Optimizing an antibody Fv against a cyanobacterial YchJ-like protein

The target is a YchJ-like middle NTF2-like domain-containing protein from Cyanobacteriota.

Target sequence: MPGGFANATASDQQPCPCGGGCYGRCCAPMHRGERQALTAEQLMRSRYSAFVRGEVDYLLATHPEPGLGVVRRRRELQRSCRQLRWLGLTIREVRAGGPQDLEGIVRFEARHQGGVLRETSLFQRRDGRSDGAWLYIRALEEPFE

Starting design: VH: QVQLVQSGAEVKKPGSSVKVSCKASGGSVNNFAISWVRQAPGQGLEWMGWILSLFATRNYAQKFQGRVIITADESSNTAYMELNSLKSEDTAVYYCAKGANYNDDGTYYSSASHLDIWGQGTMVTVSS VL: DIVLTQTPLSLPVSLGDQASISCRSSQSSSDSDSNSRLHWYLQKPGQSPKLLIYKVSNRASGVPDRFSGSGSGTDFTLKISRVEAEDLGVYFCSQVSLDSTFTFGAGTKLELK

Predicted complex (target, then binder):
């Protein structure tokens, strides 16, 4: 599906920001609601690409946050997407998070103009069901040094 | 070096809300994990939640879930903690504190870490 | 949920004494490196808490070498080799869980006899 830019087909042919091939065959189907992430790593990569592309509704849908209104969260995410130019993503480690798992952990580095973010992220299935959508839950404290 | 300066003391009635500010200098509030910790008179420290505003990511202690809202505004370099439906037991000093998540080489972590810089505290008194 | 149990809750001392404060964590047995997330704070009367020891044994900037931290597993200790008047106050241990929640111990008040 075109992304709402006059060159939507050209955008689909561009490299996916996450490094997984062309956008149209990597993260675009998830951003467009045509497919759910099958693994925690795929969700993580799709959320990185969403930050790069400003796919705010996707970021809201994949990260439940009780106690904060949707309007405020949307505004904050729009601001976050505008502030940084992301330069690349490196996956360092994946623990569980496969198609049959209920939980997964992805450790990554994301580079931007102002520095390098390192995160160990927790992902879980909605409602604890094996057919539930993968969701980003929170950043974990780095378990190693 | 980073400093955190908080807004002044407040007196509130039960049922109202309070919003405490925490202005950072010497670094960007976007890159810090900012925690809020309270201390009732004569009591210990109680963690309320934290934010890393770069990704609009936050985590709240379960006790405060639904009553607390932690936000940040990059343009003013200020974090905020809003506590709703105040009760007399919410009388406390409220601290903001920075996580030690930022390195000299420009790498940083989005996870919570030990709290290396604390604000001066904001007394909130809730009385009828 | 992590529960941190500090002992003693009150520690009366004379200046020049050695002092020892214990913190026991209820951390899950499946977390082999959880002890690296154990920290100590000092709150002097009328002041904000200040970081004293991080990751079990590392002194924060400006902390005198009479303070030392040790421990592993679920049992951690803060020691003061010779107590000075500026050391009086309440000591808190703290741990950050793998789910990024903070827990503080109830505190140990170091006070003059």
């Amino acid at each position: 599906m075109p992304g709402g830019f006059a060159n939507a087909t050209a955008s689909d042919q561009q490299p996916c920001p996450c490094g997984g091939g062309c956008y149209g065959r990597c993260c675009a189907p998830m951003h467009r609601g045509e497919r759910q992430a099958l693994t925690a790593e795929q969700l993580m990569r799709s959320r990185y690409s969403a930050f790069v592309r400003g796919e705010v509704d996707y970021l809201l849908a994949t990260h439940p946050e009780p106690g904060l209104g949707v309007v405020r969260r949307r505004r904050e995410l729009q601001r976050s997407c505008r502030q940084l130019r992301w330069l690349g993503l490196t996956i360092r480690e994946v623990r569980a998070g496969g198609p049959q798992d209920l939980e997964g952990i992805v450790r990554f580095e994301a580079r931007h103009q102002g520095g390098v973010l390192r995160e160990t992220s927790l992902f879980q299935r909605r409602d604890g069901r094996s057919d539930g959508a993968w969701l980003y839950i929170r950043a974990l404290e780095e378990p190693f040094e | 070096q980073v400093q955190l300066v908080q807004s002044g003391a407040e007196v509130k009635k039960p049922g109202s809300s309070v919003k405490v500010s925490c202005k950072a200098s010497g670094g960007s509030v976007n890159n810090f994990a900012i925690s809020w910790v309270r201390q009732a008179p004569g009591q210990g420290l109680e963690w309320m939640g934290w934010i890393l505003s770069l990704f609009a990511t936050r985590n709240y202690a379960q006790k405060f879930q639904g009553r607390v809202i932690i936000t940040a505004d990059e343009s003013s370099n200020t974090a905020y903690m809003e506590l709703n439906s105040l009760k007399s037991e919410d009388t406390a000093v409220y601290y903001c504190a920075k996580g030690a998540n930022y390195n000299d080489d420009g790498t940083y972590y989005s996870s919570a870490s030990h709290l290396d810089i604390w604000g001066q505290g904001t007394m909130v008194t809730v009385s009828s | 949920d992590i529960v941190l149990t500090q002992t003693p809750l009150s520690l009366p001392v004379s200046l020049g004494d050695q002092a020892s404060i214990s913190c026991r964590s209820s951390q899950s047995s499946s977390d082999s490196d959880s002890n690296s997330r154990l920290h100590w704070y000092l709150q002097k009367p009328g002041q904000s808490p200040k970081l004293l020891i991080y990751k079990v044994s590392n002194r924060a900037s400006g902390v005198p070498d009479r303070f030392s931290g040790s421990g592993s597993g679920t049992d951690f200790t803060l020691k003061i080799s010779r107590v000075e008047a500026e050391d009086l106050g309440v000591y808190f241990c703290s741990q950050v869980s793998l789910d990024s929640t903070f827990t503080f111990g109830a505190g140990t008040k170091l006070e003059l006899k």

Every structure and binding outcome here comes from computation, not experiment.

The first design combines light-chain D33->E and V96->N, numbered sequentially along the chain. D33 rests against target P143, and V96 against target E141. Predicted affinity is essentially unchanged, so the starting design remains the incumbent. E33 only grazes target residues 142 to 144, while N96 keeps the contact with E141. Heavy-chain S111 and light-chain D99 each lose a packing contact, which suggests this edge of the interface can absorb small rearrangements.

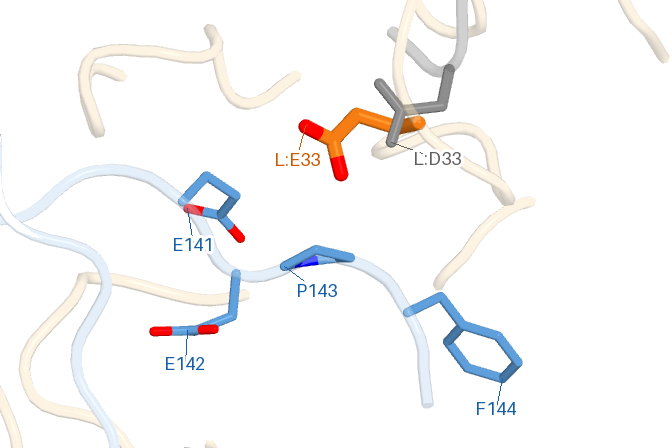
Light-chain D33->E beside target E141 to F144, with the old side chain gray, the new one orange and target residues blue. Throughout, dashed lines are the polar contacts of just the one model drawn; the discussion ignores those that don't recur across predictions.

Next come heavy-chain T107->V and Y108->M in CDR-H3. T107 lies against target R118. Y108 hydrogen-bonds to target H112, contacts H112, V116 and L117, and pairs its backbone with V116 and R118. The predicted effect is positive, and this design becomes the incumbent. V107 still meets R118, and M108 keeps the backbone bonds while giving up the ring's contacts. Backbone pairing with this target strand may matter more than side-chain bulk, though neither mutation can be credited alone.

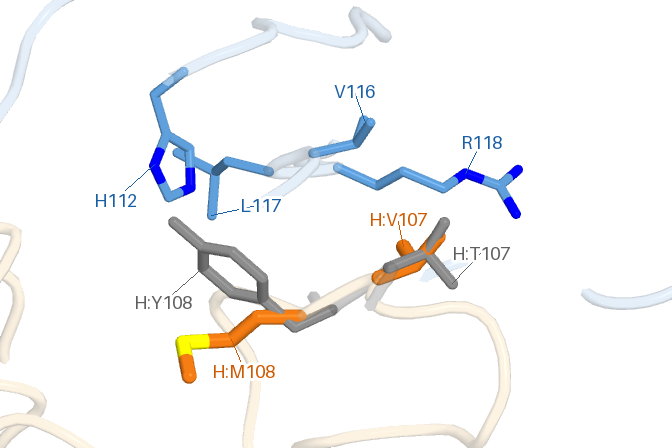
Heavy-chain T107->V and Y108->M with target H112, V116, L117 and R118.

Heavy-chain G106->Q is paired with light-chain L98->R. Both original residues make backbone hydrogen bonds, G106 to target V116 and L98 to target E141. The pair is strongly disfavored by the calculation and is dropped. The antibody settles in a different position, with Q106 making no consistent contact and R98 forming a salt bridge to target E103. Glycine allows backbone angles that other residues resist, so losing it may disrupt the strand pairing.

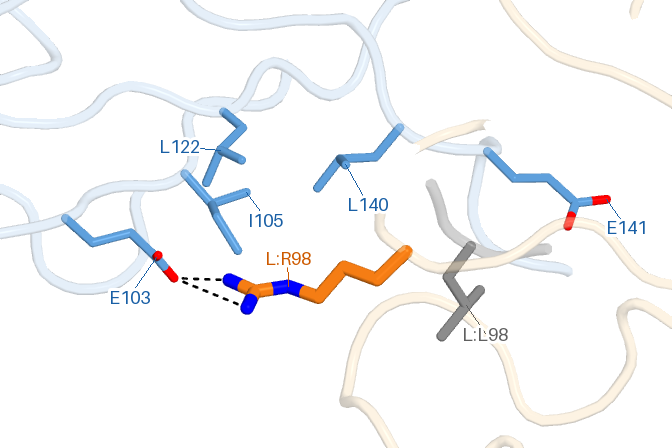
Light-chain L98->R with target E103, I105, L122, L140 and E141.

Another design carries heavy-chain N30->D and V107->E. N30 only brushes target Q83, and V107 leans on target R118. These mutations are predicted to be tolerated, without displacing the incumbent. D30 gains a salt bridge to target R79, but E107 loses touch with the target, and heavy-chain E74 loses its hydrogen bond to target Q83. Gains and losses may cancel. Placing an acid near an arginine does not guarantee an ion pair.

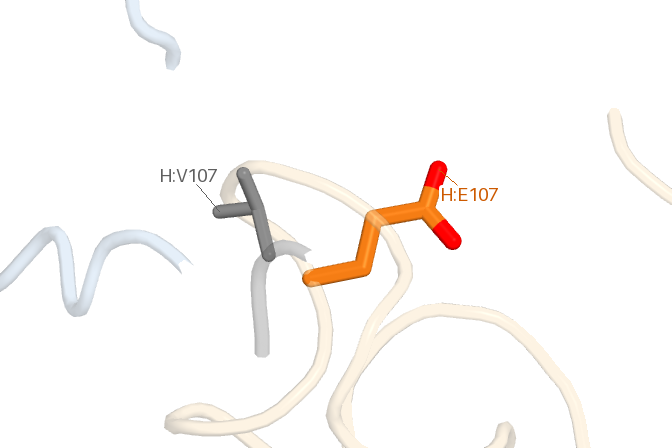
Heavy-chain V107->E, with the earlier binder superimposed on the new pose.

Light-chain D99->V alters a CDR-L3 residue that forms a salt bridge with target R138. Predicted affinity decreases sharply, so D99 stays. Valine touches target R138 and L140 but cannot complement the arginine's charge, and heavy-chain S110 loses its backbone bond to target R118. Nonpolar contact appears to be a poor substitute for this ion pair.

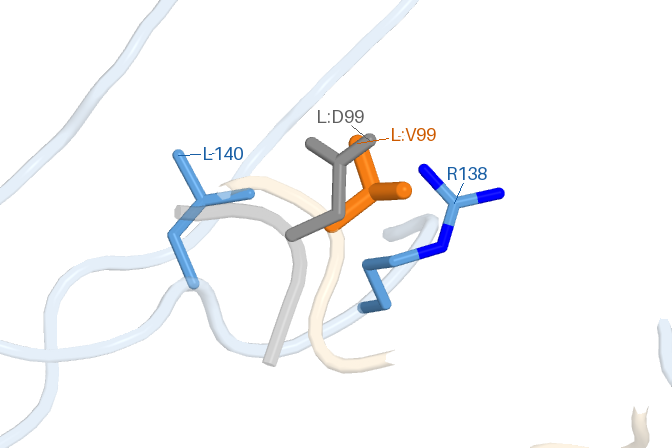
Light-chain D99->V with target R138 and L140.

In CDR-H2, heavy-chain F55->S accompanies R58->Y. F55 nestles among target L84, W86, H112 and L117, while R58 forms salt bridges with target E65 and E76. The combination is predicted to be severely damaging and is discarded. No reliable placement of the antibody emerges, so there are no new contacts to interpret. Serine is probably too small and polar for the hydrophobic patch, and tyrosine lacks a positive charge. Either loss, or both, could be responsible.

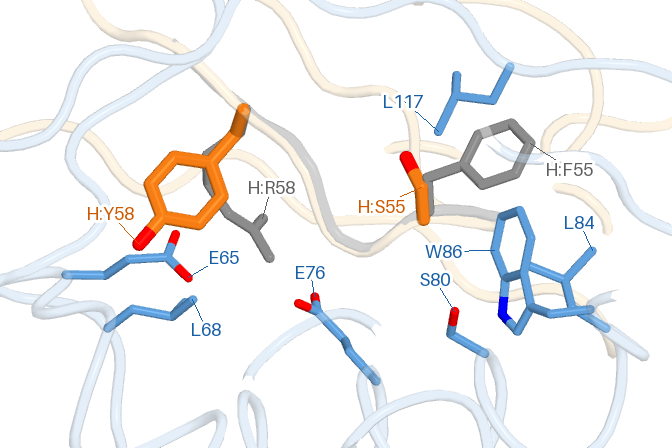
Heavy-chain F55->S and R58->Y, superimposed on the earlier pose, with target residues including E65, E76, L84, W86 and L117.

Heavy-chain T57->L changes a residue in the same loop that makes only glancing contact with target Y136. The mutation is predicted to boost binding and joins the incumbent. Leucine now sits against Y136, and light-chain R37 gains a hydrogen bond to the backbone of target E142. The longer nonpolar side chain probably covers aromatic surface that threonine hardly reaches.

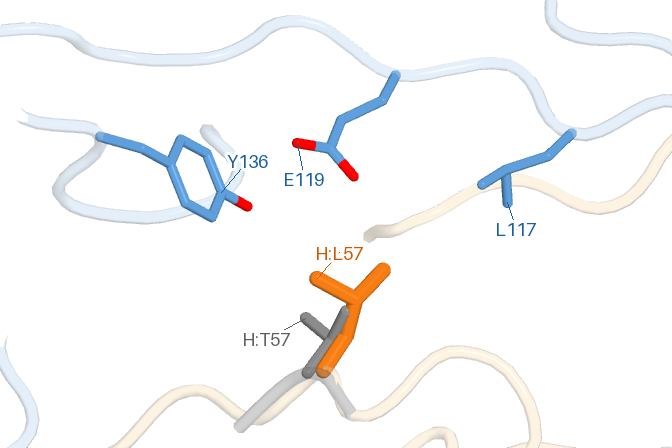
Heavy-chain T57->L with target L117, E119 and Y136.

Now consider heavy-chain N59->I with M108->W. N59 hydrogen-bonds to the backbone of target A139, and M108 pairs with the backbone of target V116 and R118. The predicted effect is strongly negative, and the incumbent stands. The binding orientation changes, I59 makes no lasting contact, and W108 merely skims R118. Isoleucine has no side-chain hydrogen-bonding group, and tryptophan may be too bulky for the strand pairing, but their effects cannot be separated.

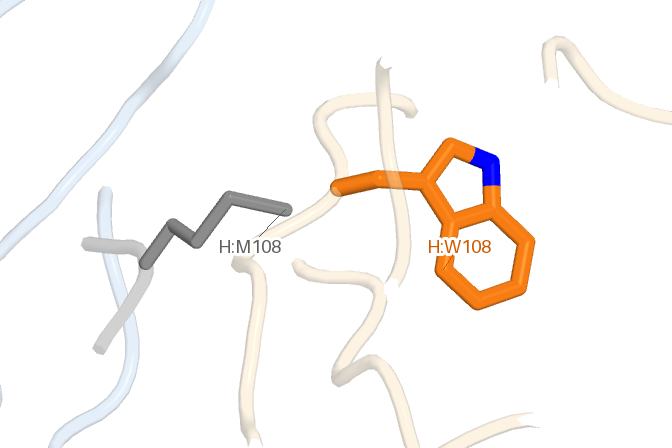
Heavy-chain M108->W, with the earlier binder superimposed on the new pose.

Heavy-chain Y109->D is tested together with light-chain L98->R. Y109 hydrogen-bonds to target R118 and lies against R118 and F144, while L98 here touches target E142. Predicted affinity increases, and both mutations enter the incumbent. D109 forms a salt bridge with R118, whereas R98 sits near target R95, a potentially repulsive pairing. The salt bridge is the likelier source of the gain, although it is not tested alone. Because L98->R is acceptable here, G106->Q becomes the main suspect in the earlier pair, allowing for the changed background.

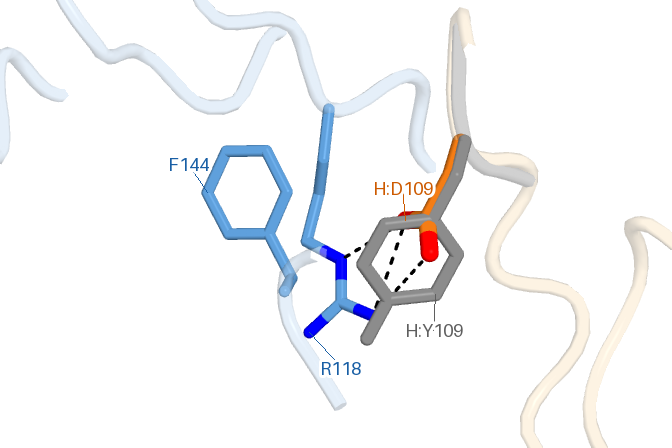
Heavy-chain Y109->D with target R118 and F144.

The next design combines heavy-chain A112->K and light-chain S34->N. A112 makes a backbone hydrogen bond to target E141, and S34 touches target P143. Together they are predicted to diminish binding, and neither is kept. K112 hardly reaches E141 despite its opposite charge, N34 disengages, and heavy-chain N59 loses its hydrogen bond to E141. The lysine may disturb the polar network around that glutamate, though the lost proline contact could also contribute.

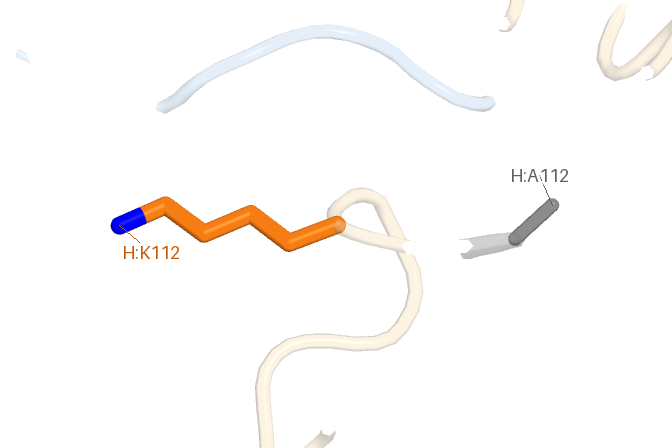
Heavy-chain A112->K, with the earlier binder superimposed on the new pose.

Light-chain S97->A removes a hydroxyl from a residue with only marginal contact to target E141. The predicted effect is neutral, and the incumbent keeps its serine. Alanine is just as peripheral, suggesting that the hydroxyl contributes little.

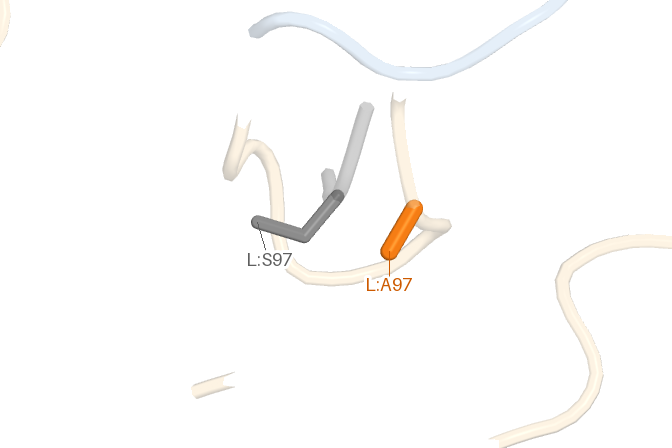
Close-up of light-chain S97->A.

Heavy-chain M108->Y restores the starting residue where methionine pairs with the backbone of target V116 and R118. The reversion is disfavored by the calculation, so M108 stays. Tyrosine preserves those bonds and a few contacts appear elsewhere, but the salt bridge from heavy-chain D109 to target R118 disappears. The rigid ring may nudge its neighbor out of position, something a flexible methionine could avoid.

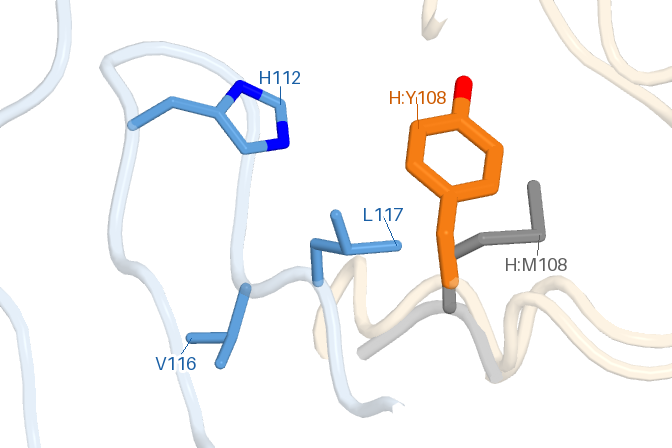
Heavy-chain M108->Y with target H112, V116 and L117.

Heavy-chain S111->I comes with light-chain S97->D. S111 sits against target E141, which S97 only just reaches. Predicted affinity decreases steeply, and the incumbent is retained. The calculation cannot settle on a bound arrangement. Isoleucine may crowd E141, and aspartate may repel it. Since alanine is tolerated at light-chain 97, any harm there would more likely come from the added charge or size than from losing the hydroxyl.

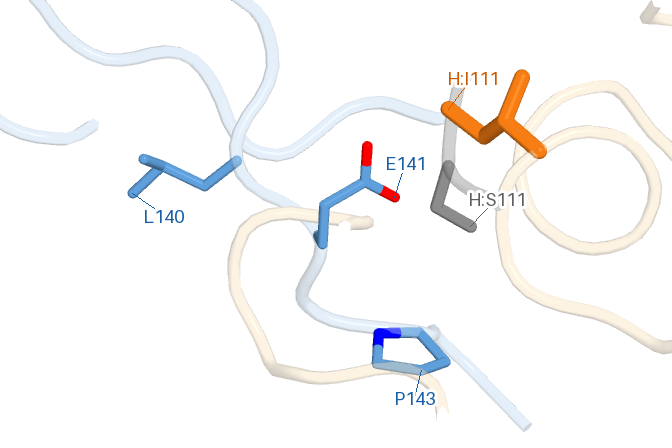
Heavy-chain S111->I, superimposed on the earlier pose, with target L140, E141 and P143.

Heavy-chain N30->T is combined with light-chain S34->R. In the incumbent, N30 hydrogen-bonds to target Q83 and S34 contacts target P143. Predicted binding stays about level, and neither mutation is carried forward. T30 gives up the hydrogen bond, while R34 keeps the proline contact without forming a salt bridge to the nearby glutamates. Both positions appear fairly permissive.

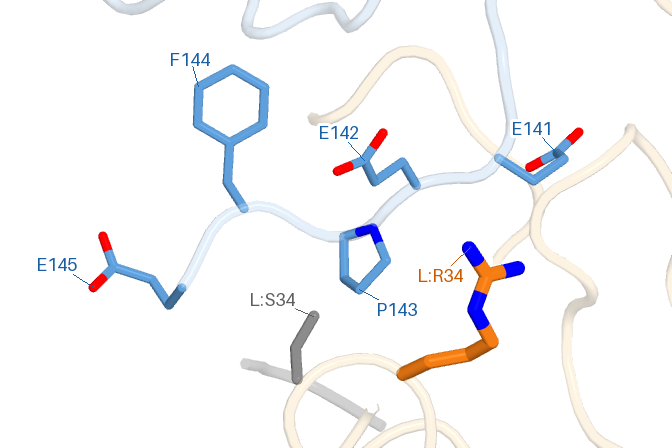
Light-chain S34->R with target E141 to E145.

Heavy-chain M108->F again changes the residue whose backbone pairs with target V116 and R118. The predicted effect is negative, and methionine remains. As with tyrosine, the backbone bonds survive but heavy-chain D109 loses its salt bridge to target R118. Phenylalanine has no hydroxyl, so the ring itself is the likely problem.

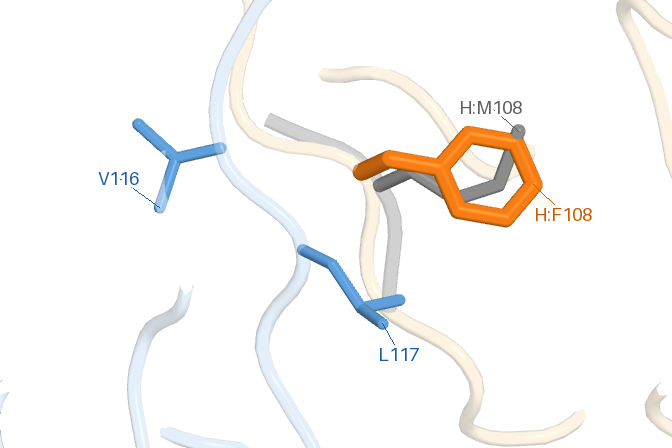
Heavy-chain M108->F with target V116 and L117.

Heavy-chain L54->T is paired with M108->Y. L54 makes a backbone hydrogen bond to target S80 and contacts target Q83 and L84, while M108 supplies its usual strand pairing. The pair is predicted to diminish binding greatly and is set aside. T54 keeps S80 and L84 but loses Q83. Heavy-chain D109 again loses its salt bridge, and heavy-chain N59 its bond to target E141. The drop exceeds that for M108->Y alone, suggesting that the shorter, more polar threonine adds its own cost.

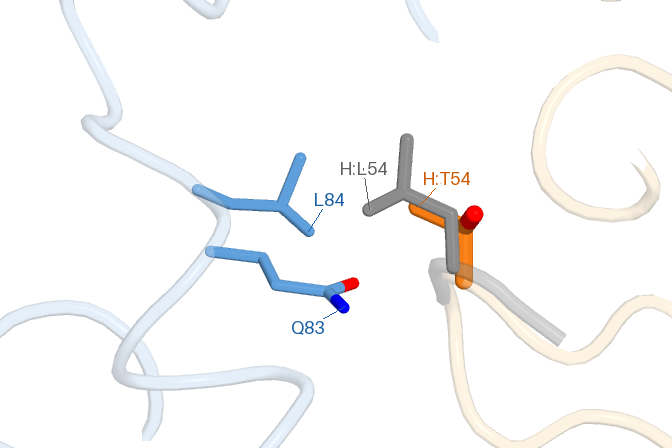
Heavy-chain L54->T with target Q83 and L84.

The best design overall carries heavy-chain T57->L, T107->V, Y108->M and Y109->D, plus light-chain L98->R. It is predicted to bind far better than the starting design, with a confidently modelled interface.

Final design: VH: QVQLVQSGAEVKKPGSSVKVSCKASGGSVNNFAISWVRQAPGQGLEWMGWILSLFALRNYAQKFQGRVIITADESSNTAYMELNSLKSEDTAVYYCAKGANYNDDGVMDSSASHLDIWGQGTMVTVSS VL: DIVLTQTPLSLPVSLGDQASISCRSSQSSSDSDSNSRLHWYLQKPGQSPKLLIYKVSNRASGVPDRFSGSGSGTDFTLKISRVEAEDLGVYFCSQVSRDSTFTFGAGTKLELK

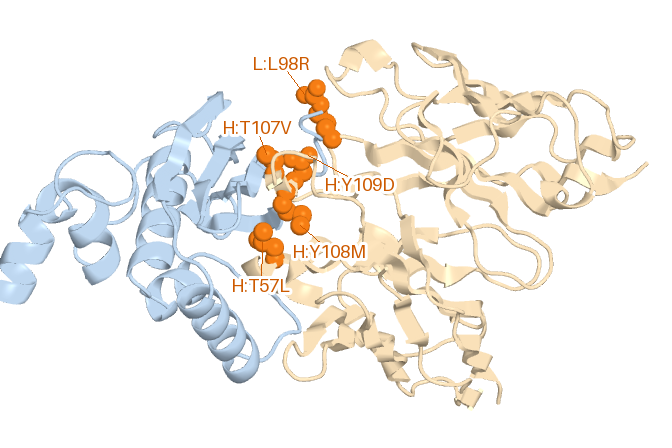
The final complex, with the target pale blue, the binder pale orange and side chains that differ from the start as orange spheres.

The predictions favor a CDR-H2 that combines hydrophobic and polar contacts. Heavy-chain L54 and F55 cover the patch around target L84 and W86, and L57 reaches target Y136. Heavy-chain R58 complements target E65 and E76, and N59 hydrogen-bonds to target A139 and E141. Of these, only L57 is supported by a single mutation.

In CDR-H3, the predictions favor backbone pairing with target V116 and R118, with glycine at heavy-chain 106, valine at 107 and flexible methionine at 108. They also favor acids facing two target arginines: heavy-chain D109 at R118 and light-chain D99 at R138. Around target E141, they favor keeping the small residues at heavy-chain 111 and 112 and light-chain 97, while heavy-chain 30 and light-chain 33, 34 and 96 seem more forgiving. The changes to avoid, by these calculations, are an aromatic ring at heavy-chain 108, a nonpolar replacement for light-chain D99, combinations that strip CDR-H2 of its hydrophobic and charged contacts, and added bulk or negative charge beside target E141.